# Walking a minibinder along the edge of a PrcB family protein

The target is a protease complex subunit PrcB family protein from *Streptomyces*, possibly one domain of it. The binder is a 70-residue minibinder. Its structures and its binding outcomes alike are computed, not measured, so every effect on binding described here is a prediction.

Target sequence: MTPRRTGEIAFDHLVKGHHCGVRVATATVVRDQETWNGLWRSVTFGSSSPSEPPAVDWASRMVVFVGIGTRNTGGYQVEITRLYEEDDAIRVYMRETCPGPRAMVTCALTHPFHAVTSARRPDHVVFDFRLEIVTRE

Starting binder sequence: QRPLPPYRIELSVSELPDGTYLGRARVYRLDARGRPTELIEELVVEARTKQEAWQAAFEYKDEIERRLLQ

In silico complex, binder last:
């Protein structure tokens, strides 16, 4: 019987922002350049100067991407905060931080997102996404 | 201006064995230290896509927040 593994998984920041073309909630794992190129075209859709996707070594890495969709003001963000392994499953913890009731925010639509890289996992590994919603004081 | 009851909302989406997705929204009461304690409400929905599962979870969150702010 193979011992089961549990524990925190290290990850590295790749890119984060408040303006992107991904206007609906999206949480996904990317394992190849072609898929990443497609997602990045969505992220940069509508930009007058779309950037190239951040570089990733797909032989050893994968990308975890979260976008929470449209918010009516500034002051929101989303962050990937933990990756936690439990057997053949990885739980992705994410936090949406909302402006508090007294916050001074821009009156513009935003589309917060965050992407990180972590060690590549086989295709059979299942990912479970958890979003904690927290309001600033 | 009245303080809101202390709670934490957690949304999640999991992939099911049949390739569909389980969307979930949970509301927890917080103790005096801000730690989640009692699960006081939960929505669970099965959806064909991740996007649909997330959308259902966020719609329920909006309904919860409207109710708690009333």
């Amino acid at each position: 019987m193979t011992p089961r593994r549990t524990g925190e998984i290290a990850f590295d920041h790749l890119v984060k922002g408040h303006h992107c073309g991904v206007r609906v909630a999206t949480a996904t794992v990317v394992r190849d350049q072609e898929t990443w190129n497609g997602l990045w075209r969505s992220v940069t859709f509508g930009s007058s100067s779309p950037s190239e996707p951040p570089a990733v070594d797909w032989a050893s890495r994968m990308v975890v991407f979260v976008g929470i969709g449209t918010r009516n003001t500034g002051g929101y963000q989303v962050e990937i905060t933990r990756l936690y392994e439990e057997d053949d499953a990885i739980r992705v913890y994410m936090r949406e931080t909302c402006p508090g009731p007294r916050a001074m925010v821009t009156c513009a639509l935003t589309h917060p997102f965050h992407a990180v890289t972590s060690a590549r996992r086989p295709d059979h590994v299942v990912f479970d996404f958890r979003l904690e919603i927290v309001t600033r004081e | 201006q009245r303080p809101l009851p202390p709670y934490r909302i957690e949304l999640s989406v999991s992939e099911l064995p049949d390739g569909t997705y389980l969307g979930r929204a949970r509301v927890y009461r917080l103790d005096a230290r801000g730690r989640p304690t009692e699960l006081i409400e939960e929505l669970v929905v099965e959806a064909r896509t991740k996007q649909e599962a997330w959308q259902a979870a966020f719609e329920y969150k909006d309904e919860i927040e409207r109710r708690l702010l009333q």

The starting design was modelled with two surfaces against the target. Its first strand ran beside the target's strand from Asp128 to Thr135, with binder Ile9, Leu11 and Val13 making backbone hydrogen bonds to target Ile133, Leu131 and Phe129. Binder Arg8 formed a salt bridge with target Glu132, Ser12 lay against Arg130, and Ser14 hydrogen-bonded to Asp128. On the second strand, binder Arg26 sat near target Arg130, two positive charges close together.

The other surface was the binder's helix. Trp54 reached target Ala25, Ala27, Met94, Phe129 and Leu131, while Phe58 covered Ala25, Ile68 and Leu131. Around them, Lys50 hydrogen-bonded to Thr28 and to the backbone of Ala27, Gln51 rested on Val24, and Lys61 lay against Ile133.

## Step 1: K61R

The likely effect of K61R, on the helix, was that binding got much stronger, according to the prediction, and the mutation was carried forward. Lys61 had only lain against target Ile133. Arg61 kept that contact and added a salt bridge with target Glu96, although it also came near the like-charged Arg71. The new pairing of opposite charges probably outweighed that repulsion.

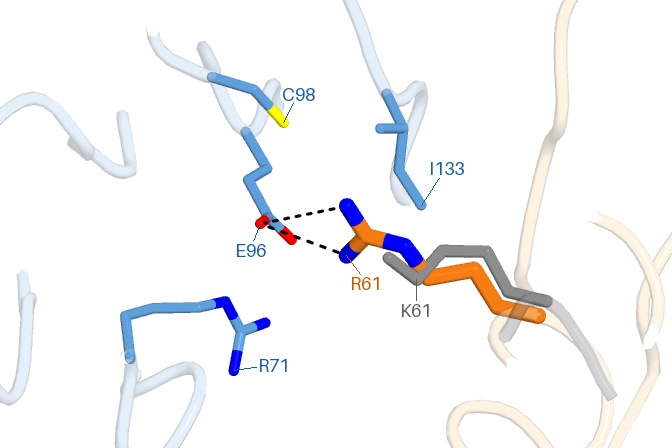
Close-up of K61R, with the old side chain in gray, the new one in orange, and target residues Arg71, Glu96, Cys98 and Ile133 in blue. Each close-up shows one of several predicted models, with close polar atoms joined by dashes; some don't hold up in repeat predictions, and the text doesn't count them.

## Step 2: K50I/R61H

When K50I/R61H was introduced into the current lead, predicted binding to the target held steady, so the lead was kept as it was. Lys50 had been touching target Ala27 and Thr28 only lightly, whereas Ile50 packed against Ala27 and Phe129. His61 still lay on Ile133 but lost the salt bridge with Glu96. Elsewhere, binder Gln51 gained a hydrogen bond and packing with target Thr26, Trp54 also reached Thr26, and the backbone bond between binder Ile9 and target Ile133 disappeared. These gains and losses may have cancelled out, but the pair cannot show what either mutation did alone.

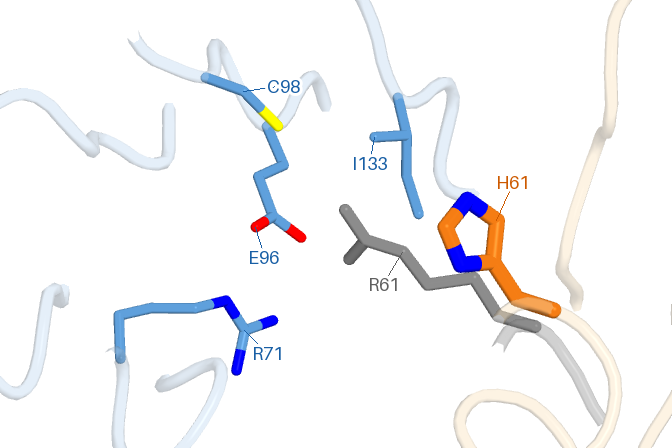
Close-up of R61H, with target residues Arg71, Glu96, Cys98 and Ile133.

## Step 3: K50R/R61Q

For this binder, K50R/R61Q was predicted to hinder binding severely, and neither mutation was kept. Arg50 replaced a lysine that made only light contact, and Gln61 replaced the arginine paired with target Glu96. The model gave no dependable placement for either new side chain, so there are no new contacts to compare. Glutamine is uncharged and cannot form the salt bridge with Glu96, which may be part of the loss, but the two mutations were not separated.

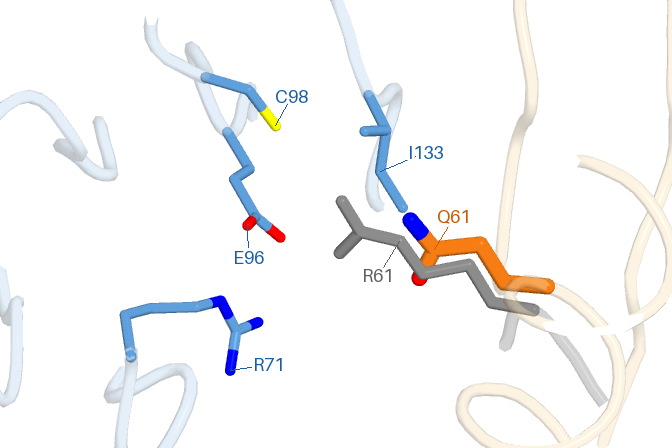
Close-up of R61Q, with target residues Arg71, Glu96, Cys98 and Ile133.

## Step 4: E10D

Carrying E10D, on the first strand, the binder was severely impaired in predicted binding in relation to the current lead, and the mutation was dropped. Glu10 had made only slight contact with target Arg130 and Leu131. Asp10 has the same charge on a shorter side chain, and its position in the complex could not be modelled with confidence. Such light contacts do not explain so large a fall.

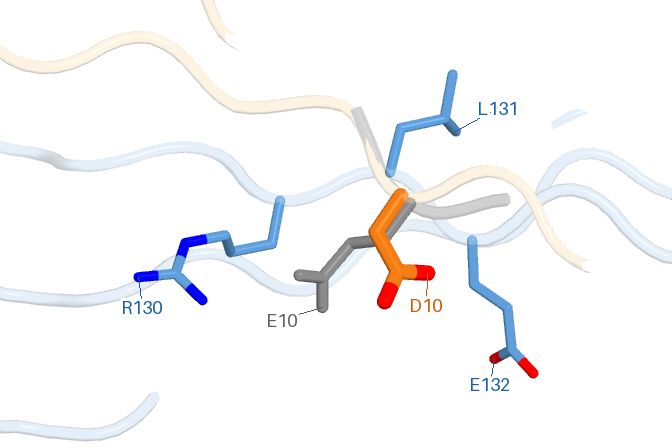
Close-up of E10D, with target residues Arg130, Leu131 and Glu132.

## Step 5: R8W

The R8W variant was assessed for binding to the target, and it was predicted to bind far less strongly than the current lead, which therefore stayed in place. Arg8, on the first strand, had held a salt bridge with target Glu132. Trp8 is large and aromatic but carries no charge, and the model could not place it reliably. Losing the positive partner for Glu132 is a plausible reason for the drop.

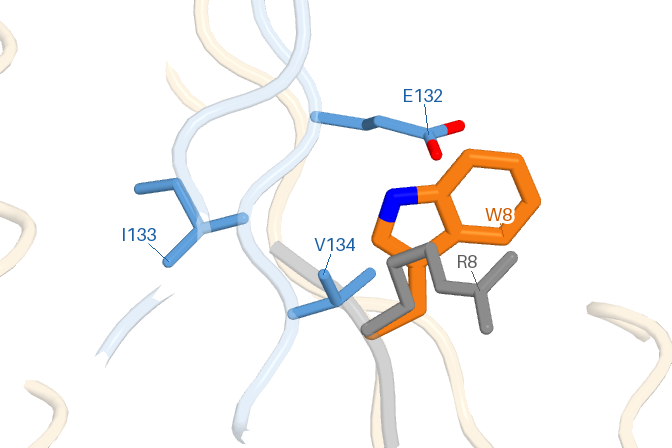
Close-up of R8W, with target residues Glu132, Ile133 and Val134.

## Step 6: Q51I

The likely effect of Q51I, on the helix, was that binding got neither stronger nor weaker, as far as the prediction can tell, and the lead was unchanged. Gln51 had packed against target Val24, while Ile51 only grazed Ala25. The swap exchanged one small contact for an even smaller one, which suggests that little depended on this side chain.

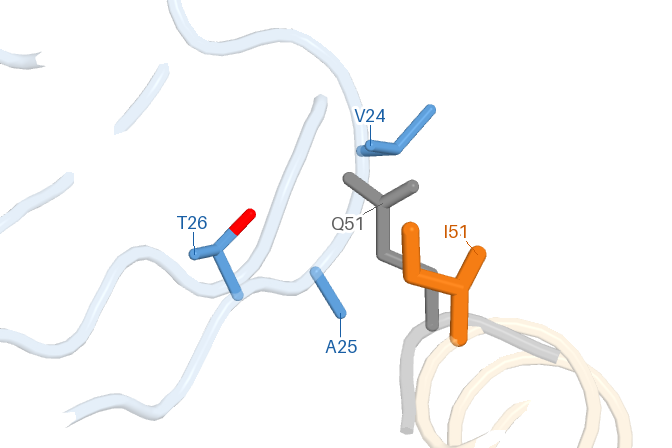
Close-up of Q51I, with target residues Val24, Ala25 and Thr26.

## Step 7: R61F

When R61F was introduced into the current lead, predicted binding to the target declined sharply, and Arg61 was retained. That arginine had bridged to target Glu96 and lain against Ile133. Phe61 is bulky enough to touch a hydrophobic neighbor but has no charge to offer Glu96, and no trustworthy placement emerged for it. The lost charge may have contributed, though it is unlikely to be the whole story, since His61 had also lacked the salt bridge and held level alongside Ile50.

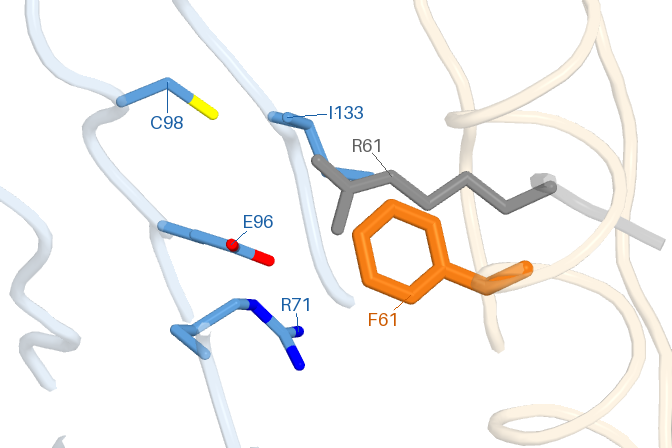
Close-up of R61F, with target residues Arg71, Glu96, Cys98 and Ile133.

## Step 8: P3G/E10F

For this binder, P3G/E10F was predicted to help binding, and both mutations were carried forward. Pro3, in a loop, had made no steady contact with the target, and Gly3 only brushed Pro101. Glu10 had touched Arg130 and Leu131 lightly, while Phe10 packed against Glu132. Binder Pro5 also gained packing on target Thr135, and Arg26 no longer sat close to Arg130, though Trp54 lost its contact with Ala25. The broad aromatic ring at position 10 probably offered more surface for contact, but the two mutations came together and the credit cannot be divided.

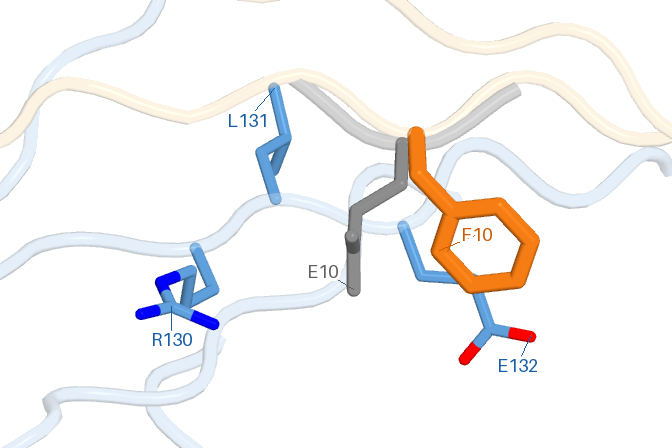
Close-up of E10F, with target residues Arg130, Leu131 and Glu132.

## Step 9: S12E

Carrying S12E, on the first strand, the binder was unchanged in predicted binding in relation to the current lead, so Ser12 stayed. Serine had packed on target Arg130. Glu12 did the same and added a salt bridge with it, while binder Ser14 gained packing on Asp128. A new salt bridge does not always pay, perhaps because both charges must give up some of their water to form it.

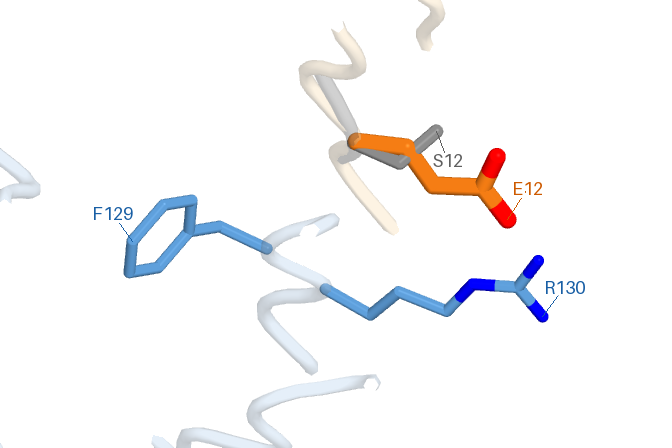
Close-up of S12E, with target residues Phe129 and Arg130.

## Step 10: V13A

The V13A variant, altered on the first strand, was also assessed for binding to the target, and it was predicted to bind less strongly than the current lead, so the mutation was set aside. Val13 had made a backbone hydrogen bond with target Phe129, and Ala13 kept it. The listed contacts therefore do not account for the decline. Alanine's smaller side chain may have supported the strand less well.

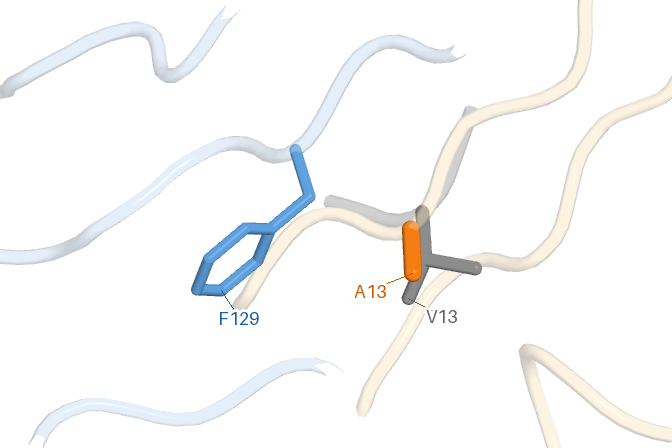
Close-up of V13A, with target residue Phe129.

## Step 11: T20R

The likely effect of T20R, on the second strand, was that predicted binding got neither stronger nor weaker, and Thr20 was kept. Neither the threonine nor the arginine had a steady contact with the target. A charge with no partner in reach would be expected to matter little.

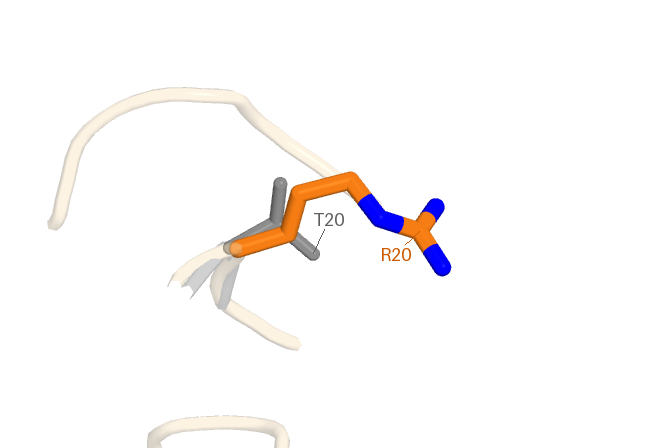
Close-up of T20R, where no target residue lies close enough to be drawn.

## Step 12: L43F

When L43F was introduced into the current lead, on the third strand, predicted binding to the target held steady, and the lead did not change. Leu43 had no steady contact with the target, and neither did Phe43. The larger side chain simply had no target surface to use.

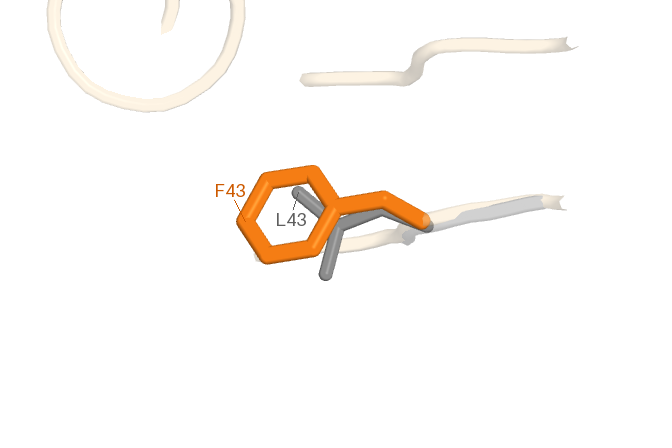
Close-up of L43F, where no target residue lies close enough to be drawn.

## Step 13: R26E

For this binder, R26E, on the second strand, was predicted to help binding, and it became part of the lead. Arg26 had no steady target contact by this stage, whereas Glu26 formed a salt bridge with target Arg130. Phe10 now packed on Arg130 as well, Ser14 on Asp128, and Trp54 regained Ala25, while Pro5 lost Thr135. Replacing a positive charge with a negative one beside an arginine is the likely reason for the gain.

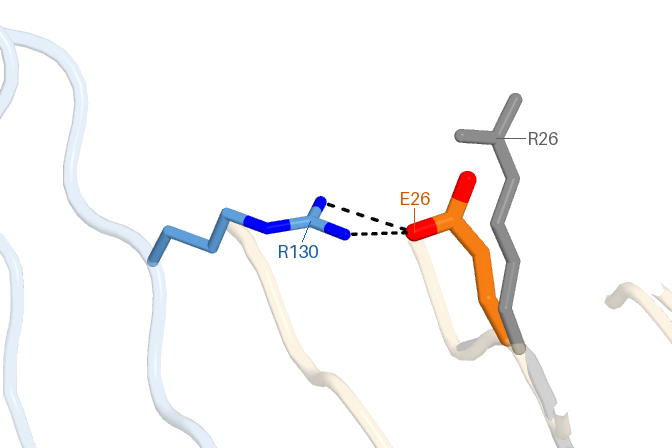
Close-up of R26E, with target residue Arg130.

## Step 14: I9T/W54V

Carrying I9T/W54V, the binder was impaired in predicted binding in relation to the current lead, and both mutations were dropped. Thr9 kept the backbone bond and the packing that Ile9 had made with target Ile133. Val54 held on to Ala25 but lost Ala27, Met94, Phe129 and Leu131, all of which Trp54 had covered. Binder Glu15 picked up packing on Val126 and a backbone hydrogen bond to Asp128. The smaller side chain at position 54 is the likelier cause, though the pair was not tested apart.

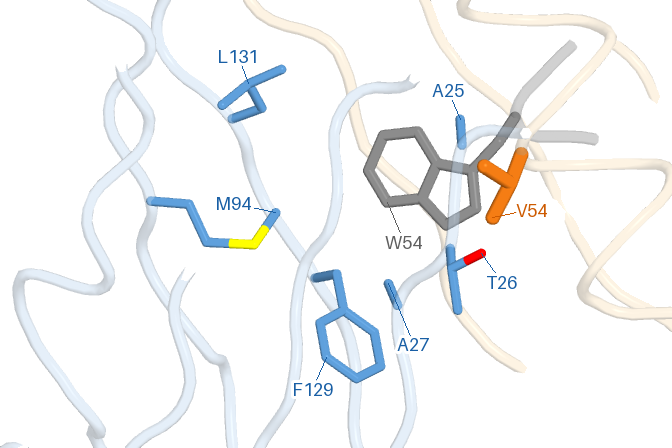
Close-up of W54V, with target residues Ala25, Thr26, Ala27, Met94, Phe129 and Leu131.

## Step 15: Q1G/F10Y

The Q1G/F10Y variant was likewise assessed for binding to the target, and it was predicted to bind as strongly as the current lead, which was left alone. Residue 1, in a loop, had no steady target contact as either glutamine or glycine. Tyr10 kept Phe10's packing on target Arg130 and Glu132 and added a hydrogen bond to Glu132. That extra polar contact brought no visible benefit, perhaps because water had already satisfied the groups involved.

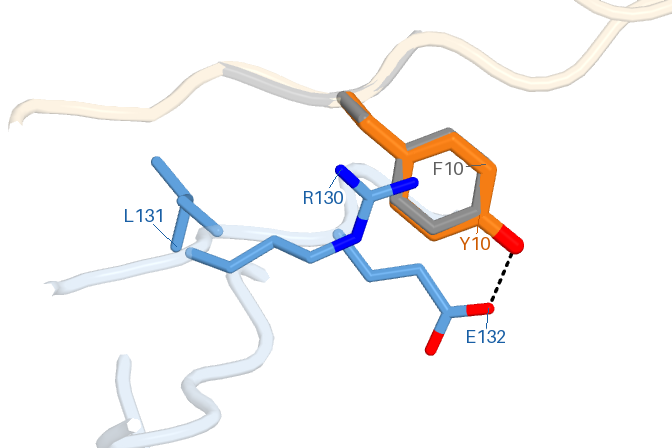
Close-up of F10Y, with target residues Arg130, Leu131 and Glu132.

## Step 16: R8S/S12Y

The likely effect of R8S/S12Y, both on the first strand, was that binding got much weaker, again by prediction, and neither mutation was kept. Arg8 had packed on target Glu132 and Val134 and bridged to Glu132, whereas Ser8 made only slight contact with Glu132. Tyr12 still packed on Arg130 and gained a hydrogen bond to it, while Trp54 lost Ala25. The short, uncharged serine at position 8 probably did much of the harm, but the pairing leaves that unproven.

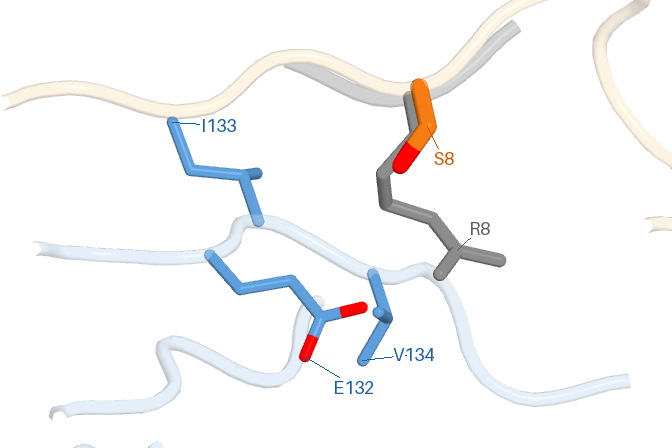
Close-up of R8S, with target residues Glu132, Ile133 and Val134.

## Step 17: I9V/Y28H

When I9V/Y28H was introduced into the current lead, predicted binding to the target held steady, and the lead stayed as it was. Val9 preserved both the backbone bond and the packing with target Ile133. Tyr28, on the second strand, had only grazed Arg130, and His28 had no steady contact, while Pro5 regained Thr135. Valine and isoleucine are both branched and hydrophobic, which may be why one could stand in for the other.

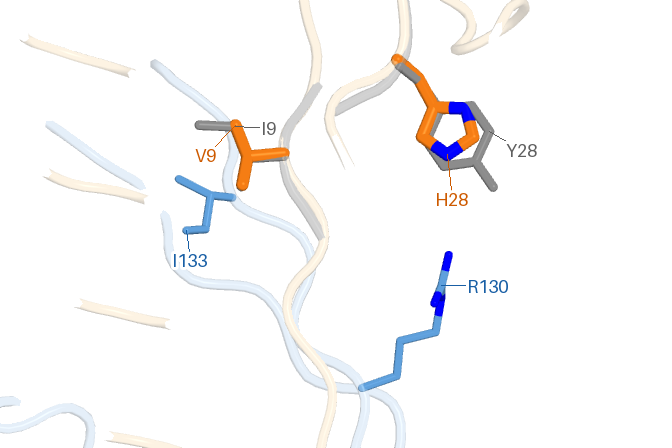
Close-up of I9V and Y28H, with target residues Arg130 and Ile133.

## The final design

The best design overall was the lead from step 13, carrying K61R, P3G, E10F and R26E. It was predicted to bind far more strongly than the starting design, and its interface was modelled with confidence.

Final binder sequence: QRGLPPYRIFLSVSELPDGTYLGRAEVYRLDARGRPTELIEELVVEARTKQEAWQAAFEYRDEIERRLLQ

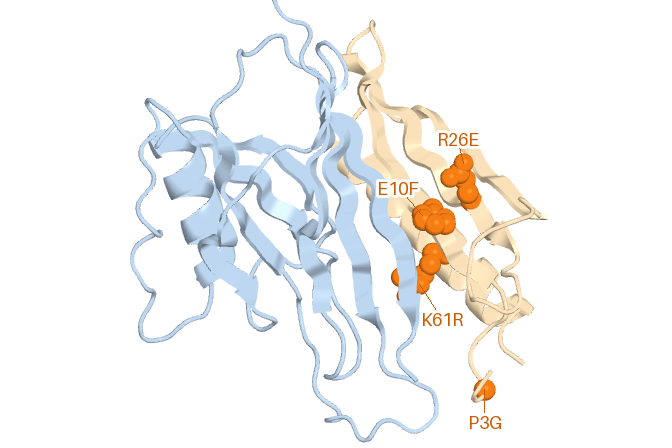
The whole final complex, with the target in pale blue, the binder in pale orange, and the side chains that differ from the start as orange spheres.

## What this target wants from a binder

The predictions favor a strand laid beside target residues 128 to 135, with hydrophobic side chains at binder positions 9, 11 and 13. Valine served as well as isoleucine at position 9, alongside Y28H, and trimming Val13 to alanine was costly. Leu11 was never varied.

Charges should match their neighbors. Position 8 favors arginine, facing target Glu132: tryptophan did badly there, and so did serine, though with a second mutation. Position 26 favors glutamate, facing Arg130. Yet a further salt bridge to Arg130 from position 12 added nothing, so charge pairs are not worth collecting for their own sake. Position 10 appears to favor an aromatic side chain, phenylalanine or tyrosine, with the caution that phenylalanine arrived together with P3G; aspartate there is best avoided.

On the helix, a large aromatic residue at position 54 seems valuable for covering Ala25, Ala27, Met94, Phe129 and Leu131, although its replacement was tested only alongside I9T. Phe58 adds to the same hydrophobic surface but was not tested. Position 61 favors arginine, near Glu96 and Ile133. Phenylalanine is to be avoided there, glutamine looks risky, and histidine was tolerated only in company with Ile50. Positions 20, 43 and 51 tolerated the changes tried, so they offer more freedom than leverage.